Minibinder mutations against peptide deformylase

The site on this gammaproteobacterial peptide deformylase posed a problem of mixed chemistry. Its β-strands and neighbouring loops placed nonpolar side chains among charged and polar ones, so a 70-residue minibinder had to cover the former without stranding the latter. All structures and binding effects here were model predictions, and experiments might show otherwise.

Target sequence: MTTRHRHTINRIGAALNNIAQLGEPVLAEVATYVRDFGPELQQLVERMQTAMEDANGVGIAAPQIFESQRVMIIASRPSERYPDAPHMEPLVLVNPEMLTHGSTKQLGWEGCLSVPGIRGRVCRFCDVGIAYQDLNGNSHSIQLSGFVARIAQHELDHLDGKTFVDKVESRRDLIAGTVWEQQCR

Starting binder: MTEREKKINAQAREMLGEEILDNLSEEQQEFITDRYRGPYLSGETEKAQSIIKAYQEVARSGLGFKKRRR

Here is the predicted structure of the unmutated complex.
């Protein structure tokens, strides 16, 4: 790969930090199942990973990059925004389905690349059970807890055409991101 | 869809069980059962069973089903 080609890719990527914004139709669609586990899926996931990393995110769903497919990534890690987040290797979940959850819920702050400048306090299950496929189409199950379970539920909502704005119990649970940074960080 | 294929899909649904099926849409059920059928017909029994097993493992995790009302 030449230096010129790499610069062109970098400028396109930077110029196209192209995250779908609340109100765009793709974010309201129910994403479709992935049936082809070939190179196109791998390319989609690479684009998702790049978009998430560029925004220092802890998760992303394919609709957020204008791809209405049931693919999400969860990638909890400590950051200034989430200093107590547990570290994990990024996990790609294709066709994920949350079948089970515990009875305990926890209220917590969420933000979204698709809802800039706003944070919401959302009640999520502390424990969830998820069936999913990996990039090769092999089936897996996982139980997630705490902050990672919160990320998973947040990203699953995107696959069903919803954002955290749909999940707050009151509009009073929404605040400006600058207020959140001053009061809740 | 042939009668043989319908029977294989019905077999996959039976293996999943009623509680799992109640928590899956018709589209989700069709998707899972279609995935089961291919390996089953090609004699890849462990691969076919692993598709169902992933859902059974979630169901056995000790957590409650998302939709338990009937």
């Amino acid at each position: 790969m030449t230096t010129r080609h790499r610069h062109t890719i970098n400028r396109i990527g930077a110029a196209l930090n192209n995250i779908a914004q609340l109100g765009e139709p793709v974010l309201a669609e129910v994403a479709t199942y992935v049936r082809d586990f070939g190179p196109e899926l791998q390319q989609l996931v690479e684009r998702m990973q790049t978009a998430m990393e560029d925004a220092n995110g802890v998760g992303i769903a394919a609709p957020q990059i204008f791809e209405s497919q049931r693919v999400m990534i969860i990638a909890s890690r400590p950051s200034e925004r989430y200093p107590d987040a547990p570290h994990m290797e990024p996990l790609v979940l294709v066709n994920p389905e949350m079948l089970t959850h515990g009875s305990t819920k926890q209220l917590g702050w969420e933000g979204c690349l698709s809802v800039p400048g706003i944070r919401g306090r959302v009640c999520r299950f502390c424990d969830v059970g998820i069936a999913y496929q990996d990039l090769n189409g092999n089936s897996h199950s996982i139980q997630l807890s705490g902050f990672v379970a919160r990320i998973a539920q947040h990203e699953l909502d995107h696959l069903d055409g919803k954002t955290f704005v749909d999940k707050v119990e009151s509009r009073r649970d929404l605040i400006a991101g600058t207020v959140w940074e001053q009061q809740c960080r | 869809m042939t009668e043989r294929e319908k029977k294989i899909n019905a077999q996959a649904r039976e293996m999943l069980g009623e509680e799992i099926l109640d928590n899956l849409s018709e589209e989700q059920q069709e998707f899972i059962t279609d995935r089961y059928r291919g390996p089953y017909l090609s004699g890849e029994t462990e691969k076919a069973q692993s598709i169902i097993k992933a859902y059974q493992e979630v169901a056995r995790s000790g957590l409650g089903f998302k939709k338990r009302r009937r």

Initially, binder Phe31 in helix 3 lay against target Tyr33, Arg35 and Asn95. Binder Tyr55 and Val58 in helix 4 covered the strands, and the following loop, including Leu63, ran alongside target Met98 to His101. Each design mutated the baseline, meaning the best binder up to that point.

1. p.Phe31Tyr/p.Leu63Thr vs. the baseline: predicted to be far weaker. The mutations added a hydroxyl to the helix 3 ring and shortened the loop leucine, which had rested on target Thr100, His101, Asp127, Val128 and Gln143. No reliable complex emerged to show which change mattered.

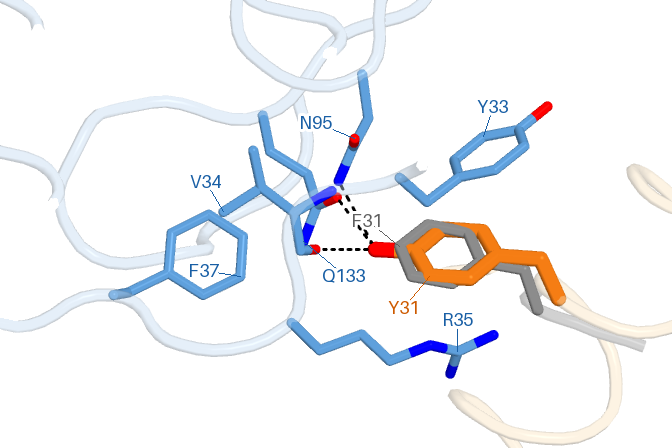
The p.Phe31Tyr mutation near target Tyr33, Arg35 and Asn95, with the old side chain gray, the new one orange and target residues blue. Dashes in these pictures mark polar contacts in a single prediction; the text counts only contacts that most of the models share.

2. With p.Phe31Tyr/p.Asp34Glu/p.Leu63Thr in place, the target was predicted to be engaged far worse than by the baseline. Binder Tyr31 hydrogen-bonded to target Asn95 and Gln133, and the longer Glu34 in helix 3 formed a salt bridge with target Arg35. Binder Thr63 bonded to the backbone of target His101 and Gly102 but gave up leucine's broad coverage, a loss the new bonds apparently could not repay.

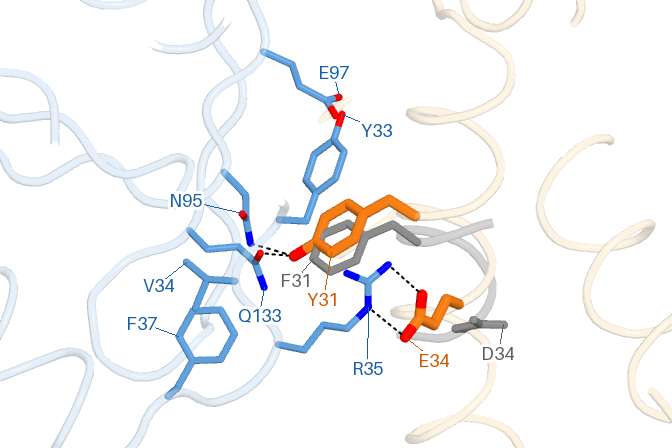
The p.Phe31Tyr/p.Asp34Glu mutations near target Tyr33, Arg35, Asn95 and Gln133.

3. Swapped into the baseline, the p.Gln28Arg/p.Leu63Thr change was predicted to impair binding. In helix 3, where glutamine had made only glancing contact, Arg28 hydrogen-bonded to target Tyr33 and formed salt bridges with Glu97 and Asp160. Binder Thr63, however, only grazed target His101 and Gln143, and binder Lys66 lost its backbone bond to target Leu99, suggesting a loosened loop.

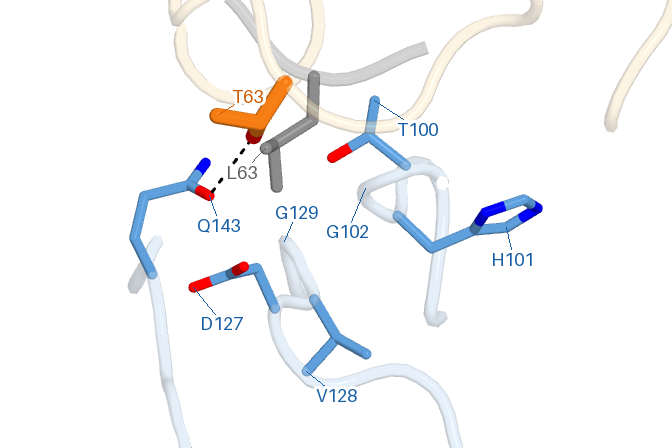
The p.Leu63Thr mutation near target Thr100, His101, Val128 and Gln143.

4. p.Gln28Arg/p.Phe31Tyr/p.Leu63Thr vs. the baseline: far weaker in the prediction. Binder Arg28 paired with target Glu97, and Tyr31 bonded to target Asn95, Gln133 and the Val34 backbone. Binder Thr63 kept just a hydrogen bond to the target His101 backbone. Adding the tyrosine to design 3 thus made matters worse, which its own contacts did not explain.

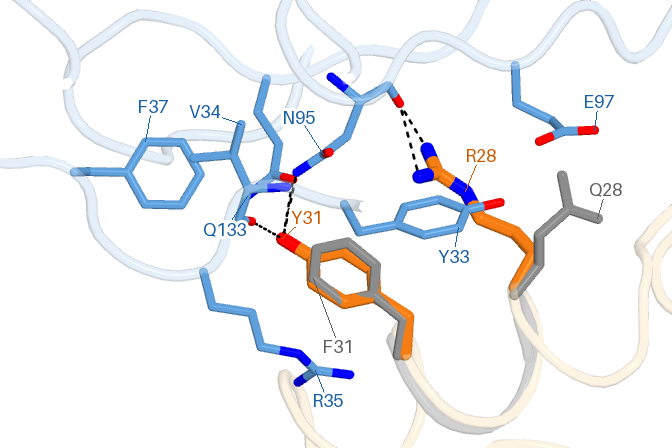
The p.Gln28Arg/p.Phe31Tyr mutations near target Tyr33, Asn95, Glu97 and Gln133.

5. With p.Gln28Glu/p.Ile32Val in place, modelled engagement of the target was far worse than with the baseline. The binder could not be placed with confidence. Its Glu28 would have brought a negative charge near target Glu97, a plausible repulsion. Binder Ile32 had made no lasting target contact, although trimming it might have disturbed the fold.

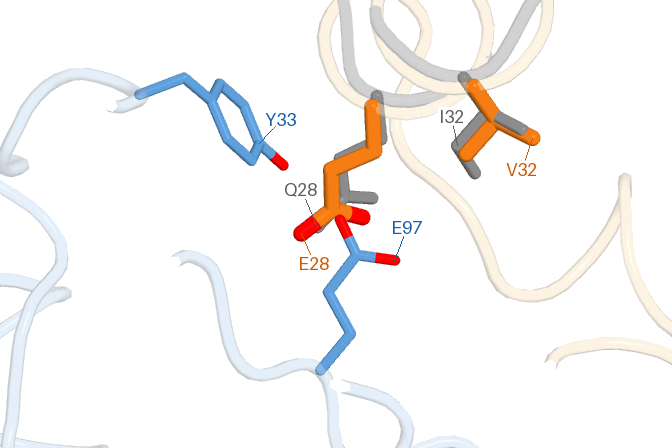
The p.Gln28Glu/p.Ile32Val variant laid onto the baseline pose, near target Tyr33 and Glu97.

6. Swapped into the baseline, the p.Ser61Asn/p.Lys66Gln change sharply impaired predicted binding. Binder Ser61 had only brushed target Thr100 and Gln143, while Lys66 had lain along target Met98, Leu99 and His101. Glutamine could in principle have kept the backbone bond to Leu99, and with no dependable pose the cause remained unclear.

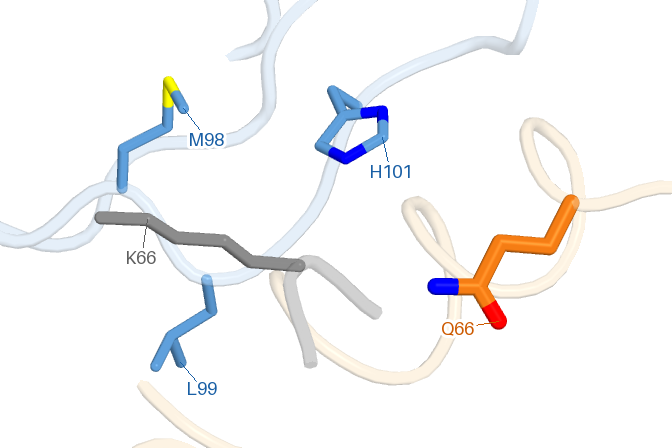
The p.Lys66Gln mutation laid onto the baseline pose, near target Met98, Leu99 and His101.

7. p.Arg35Glu/p.Ala54Lys/p.Gly64Ala vs. the baseline: computed to be far weaker. Binder Arg35 had hydrogen-bonded to target Ser139, Ala54 in helix 4 had sat against target Ser139 and His140, and Gly64 had made a backbone bond with target His101. No convincing complex formed. Charge reversal, crowding by lysine or loss of glycine's flexibility could each have contributed.

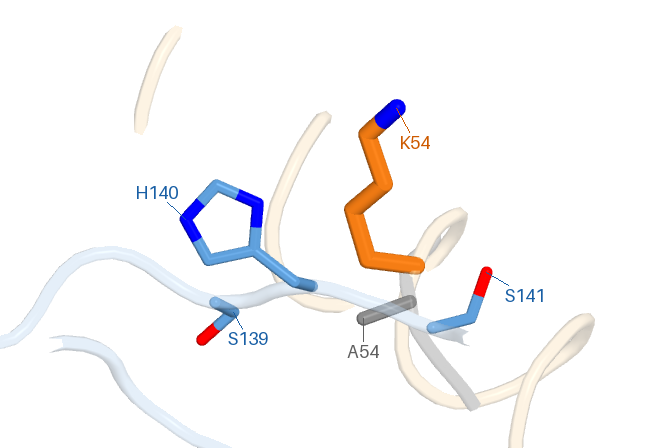
The p.Ala54Lys mutation laid onto the baseline pose, near target Ser139, His140 and Ser141.

8. With p.Phe31Met/p.Arg35Lys in place, the target was expected to be engaged far worse than by the baseline. The binding mode was unresolved. Methionine lacked the flat ring that had met target Tyr33, and lysine kept the charge but not the guanidinium group of binder Arg35, so shape may have mattered in either mutation.

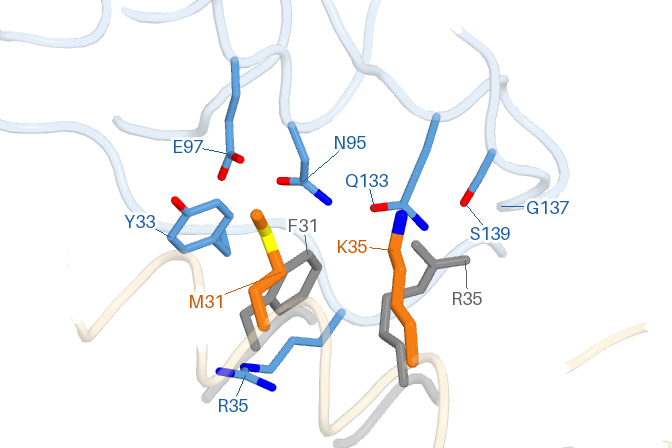
The p.Phe31Met/p.Arg35Lys mutations laid onto the baseline pose, near target Tyr33, Asn95, Gln133 and Ser139.

9. Swapped into the baseline, the p.Gln28Arg/p.Asp34Glu change was predicted to boost binding. Binder Arg28 formed a salt bridge with target Glu97 and hydrogen-bonded to Tyr33 and the backbone of Asn95 and Pro96, despite the like charge of target Arg70 nearby. Binder Glu34 paired with target Arg35, which aspartate had scarcely reached. These complementary charges probably outweighed binder Tyr55 losing its hydrogen bond to target Glu97 and its contact with Leu99. Both mutations entered the baseline, which kept Leu63.

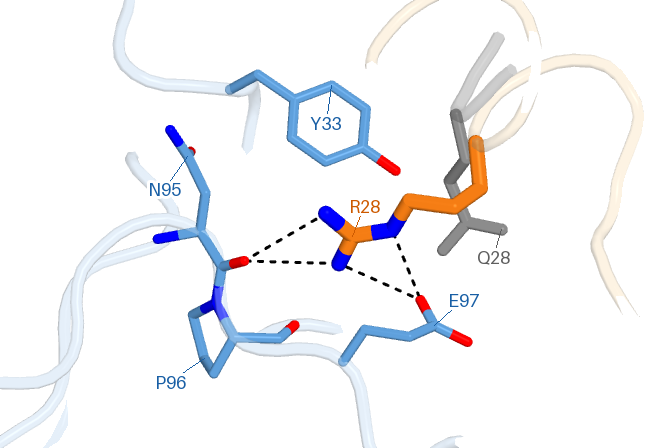
The p.Gln28Arg mutation near target Tyr33, Asn95, Pro96 and Glu97.

10. p.Arg28Gln/p.Leu63Ile/p.Lys66Glu vs. the baseline: predicted to be far weaker. Binder Gln28 still touched target Glu97 but lost arginine's salt bridge and hydrogen bonds, while Glu66 lost the backbone bond to target Leu99. Binder Ile63 made no consistent contact, hinting that this position needed leucine's shape as well as its nonpolar character.

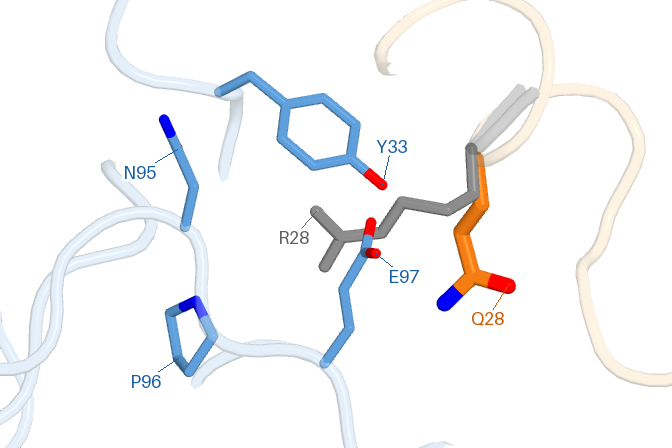
The p.Arg28Gln mutation near target Tyr33, Asn95, Pro96 and Glu97.

11. With p.Phe31Tyr/p.Leu63Thr in place, predicted engagement of the target was far worse than with the baseline. As in design 1, no trustworthy pose resulted. The newly acquired Arg28 and Glu34 did not rescue this pair, which again removed the binder's leucine from beside target Thr100 and Val128.

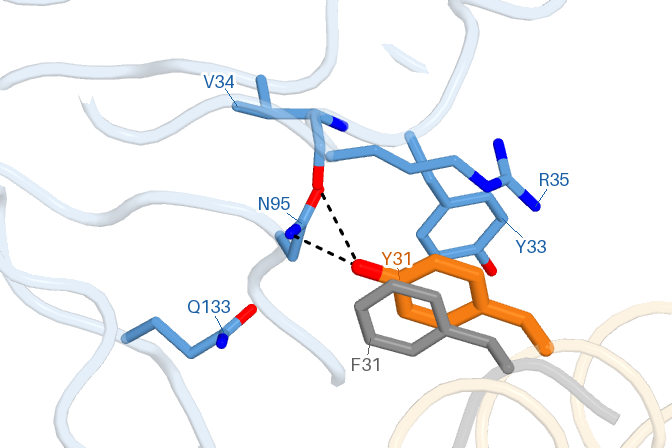
The p.Phe31Tyr mutation near target Tyr33, Arg35, Asn95 and Gln133.

12. Swapped into the baseline, the p.Val58Arg/p.Leu63Thr change greatly impaired modelled binding. Binder Val58 had nestled among target Leu99, Thr100, Gly129, Ile130, Ala131 and Ser141. The complex could not be modelled reliably, but a long, charged arginine probably suited this close, uncharged patch poorly, compounding the loss of Leu63.

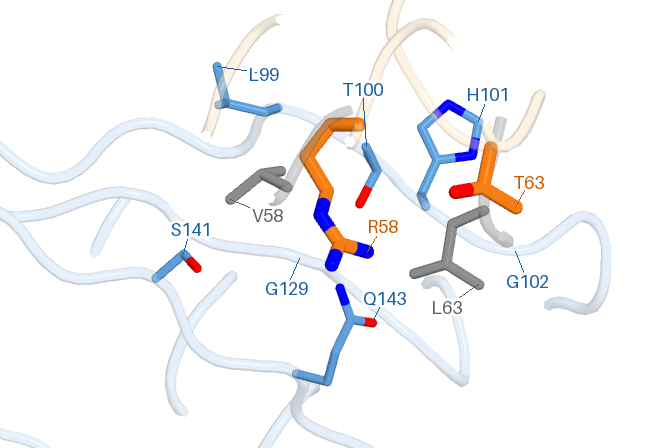
The p.Val58Arg/p.Leu63Thr mutations near target Leu99, Thr100, His101, Gly129 and Ser141.

13. p.Tyr55Arg/p.Gly64Ala vs. the baseline: far weaker by prediction. Binder Tyr55 had covered target Glu97 and Ala131. Arginine might have paired with that glutamate, yet no credible pose appeared. Losing the ring could have been responsible, as could restricting the binder's loop where Gly64 had bonded to target His101.

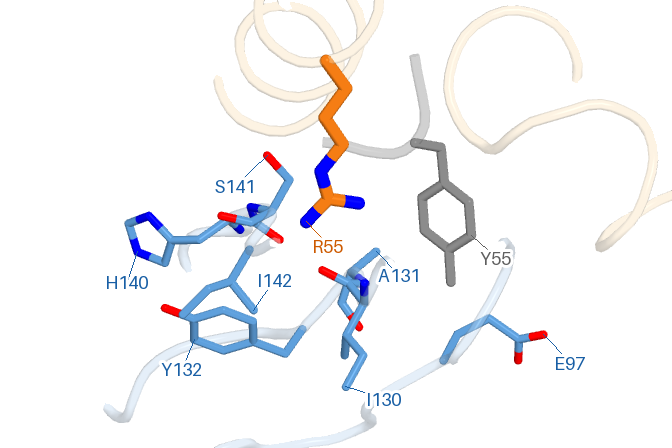
The p.Tyr55Arg mutation laid onto the baseline pose, near target Glu97 and Ala131.

14. With p.Arg35Ser/p.Tyr55Lys/p.Glu57Met in place, the target was computed to be engaged far worse than by the baseline. Binder Arg35 had by then been touching target Phe37 and bonding to the Gly137 backbone, beyond a serine's likely reach. Lysine removed the ring at binder position 55, and methionine was ill suited to replace Glu57's hydrogen bond to target Ser141. The pose was too uncertain to separate these effects.

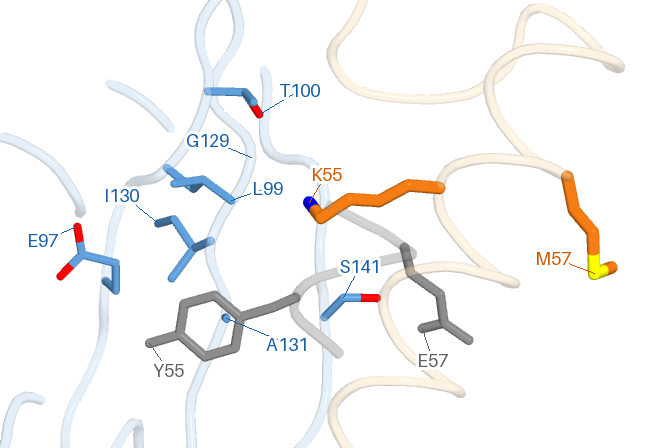
The p.Tyr55Lys/p.Glu57Met mutations laid onto the baseline pose, near target Glu97, Ala131 and Ser141.

15. Swapped into the baseline, the p.Ala54Glu/p.Ser61Lys/p.Leu63Ser change was expected to impair binding. Binder Glu54 gained a hydrogen bond to target Ser141, and Lys61 leaned on target Gln143, but Ser63 had no stable contact. The binder shifted on the target, and the polar gains seemingly fell short of replacing the leucine.

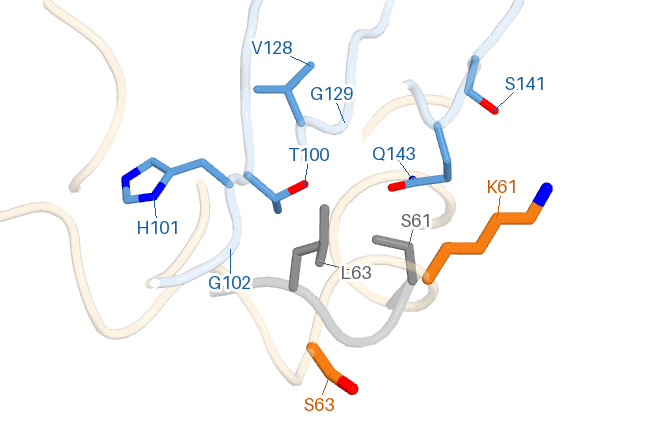
The p.Ser61Lys/p.Leu63Ser mutations near target Thr100, His101, Val128 and Gln143.

16. p.Phe31Asp/p.Tyr55Lys/p.Ser61Ile vs. the baseline: modelled as far weaker. Charged side chains replaced the binder rings that had covered target Tyr33 and Asn95 at one spot and Glu97 and Ala131 at another. Losing them seemed a likelier cause than enlarging the lightly engaged Ser61, though no well-defined complex was available to check.

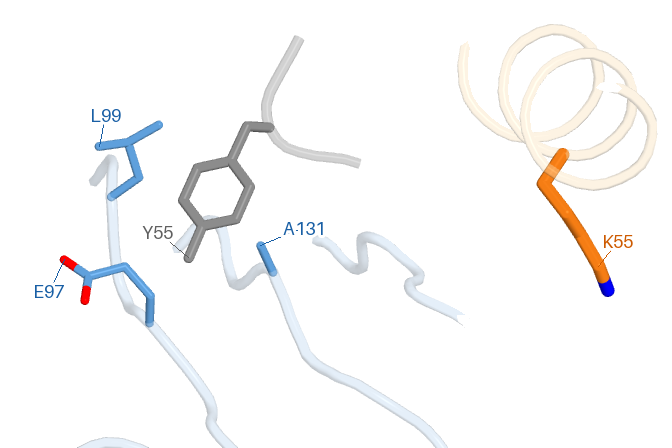
The p.Tyr55Lys mutation laid onto the baseline pose, near target Glu97, Leu99 and Ala131.

17. With p.Arg4Glu/p.Phe31Tyr/p.Ala54Ser in place, the target was predicted to be engaged better than by the baseline. Binder Tyr31 kept the ring contacts with target Tyr33 and Asn95, added Arg35, and hydrogen-bonded to Asn95, Gln133 and the Val34 backbone. Binder Ser54 touched target Ser139 and His140 as alanine had, and position 4 in helix 1 stayed outside the interface. The tyrosine, paired for the first time with Leu63, was the likeliest contributor but was not tested alone. All three mutations entered the baseline.

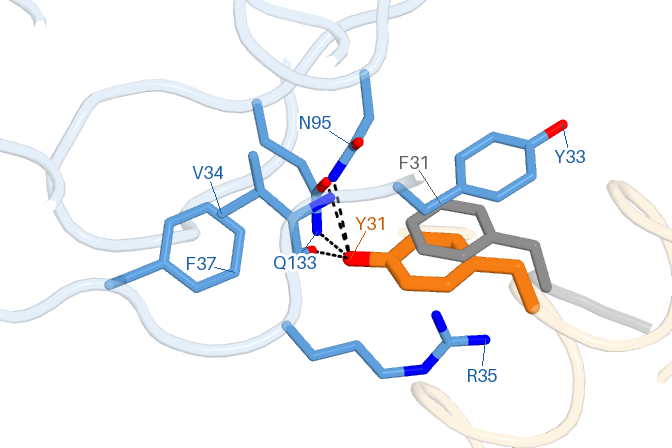
The p.Phe31Tyr mutation near target Tyr33, Val34, Arg35, Asn95 and Gln133.

18. Swapped into the baseline, the p.Arg28Tyr/p.Ser50Tyr/p.Ile51Tyr change severely impaired predicted binding. No firm placement was found. Tyrosine at binder position 28 could not form the salt bridge with target Glu97, and the new rings in helix 4 may have crowded target Ser139, which Ser50 had skimmed and Ile51 had contacted.

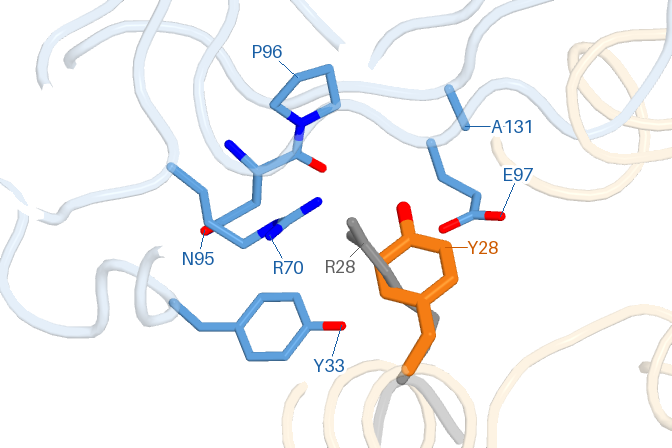
The p.Arg28Tyr mutation laid onto the baseline pose, near target Tyr33, Arg70, Asn95 and Glu97.

Design 17 was the best overall, carrying p.Arg4Glu/p.Gln28Arg/p.Phe31Tyr/p.Asp34Glu/p.Ala54Ser. Its interface was modelled with confidence, and it was predicted to bind far better than the starting binder.

Final binder: MTEEEKKINAQAREMLGEEILDNLSEERQEYITERYRGPYLSGETEKAQSIIKSYQEVARSGLGFKKRRR

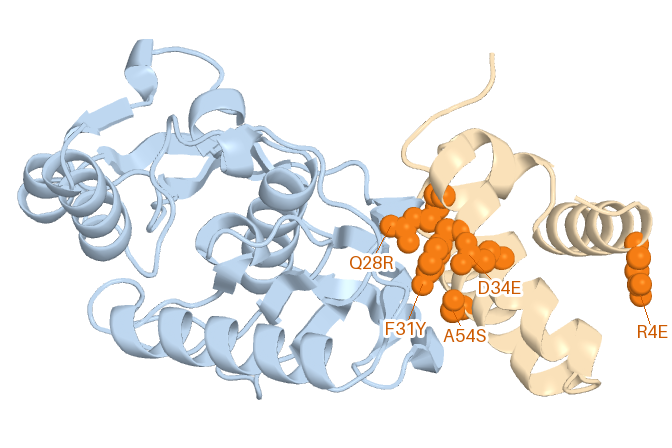
The whole final complex, with the target pale blue, the binder pale orange and side chains that differed from the start as orange spheres.

The predictions favored a binder that kept nonpolar cover over the strands and matched the polar groups beside them. On the strands, that meant compact Val58 over target Leu99 and Gly129 to Ala131, Leu63 against target Thr100 and Val128, and aromatic Tyr55 over target Glu97 and Ala131. A small residue at binder position 54, Glu57 bonding to target Ser141, and backbone bonds from binder Gly64 and Lys66 to target His101 and Leu99 completed that side. In helix 3, the predictions favored Arg28 facing target Glu97, Glu34 facing target Arg35, and Tyr31 bonding to target Asn95 and Gln133, with the binder's own Arg35 retained.

Because mutations always came in groups, individual preferences remained inferences. The most consistent warning was against replacing binder Leu63, since every design with threonine, serine or isoleucine there had weaker predicted binding, even with new salt bridges elsewhere. The predictions also disfavored designs with an acid at binder position 28, a nonaromatic residue at 31, a positive charge at 55 or 58, alanine at 64, or bulky rings at 50 and 51.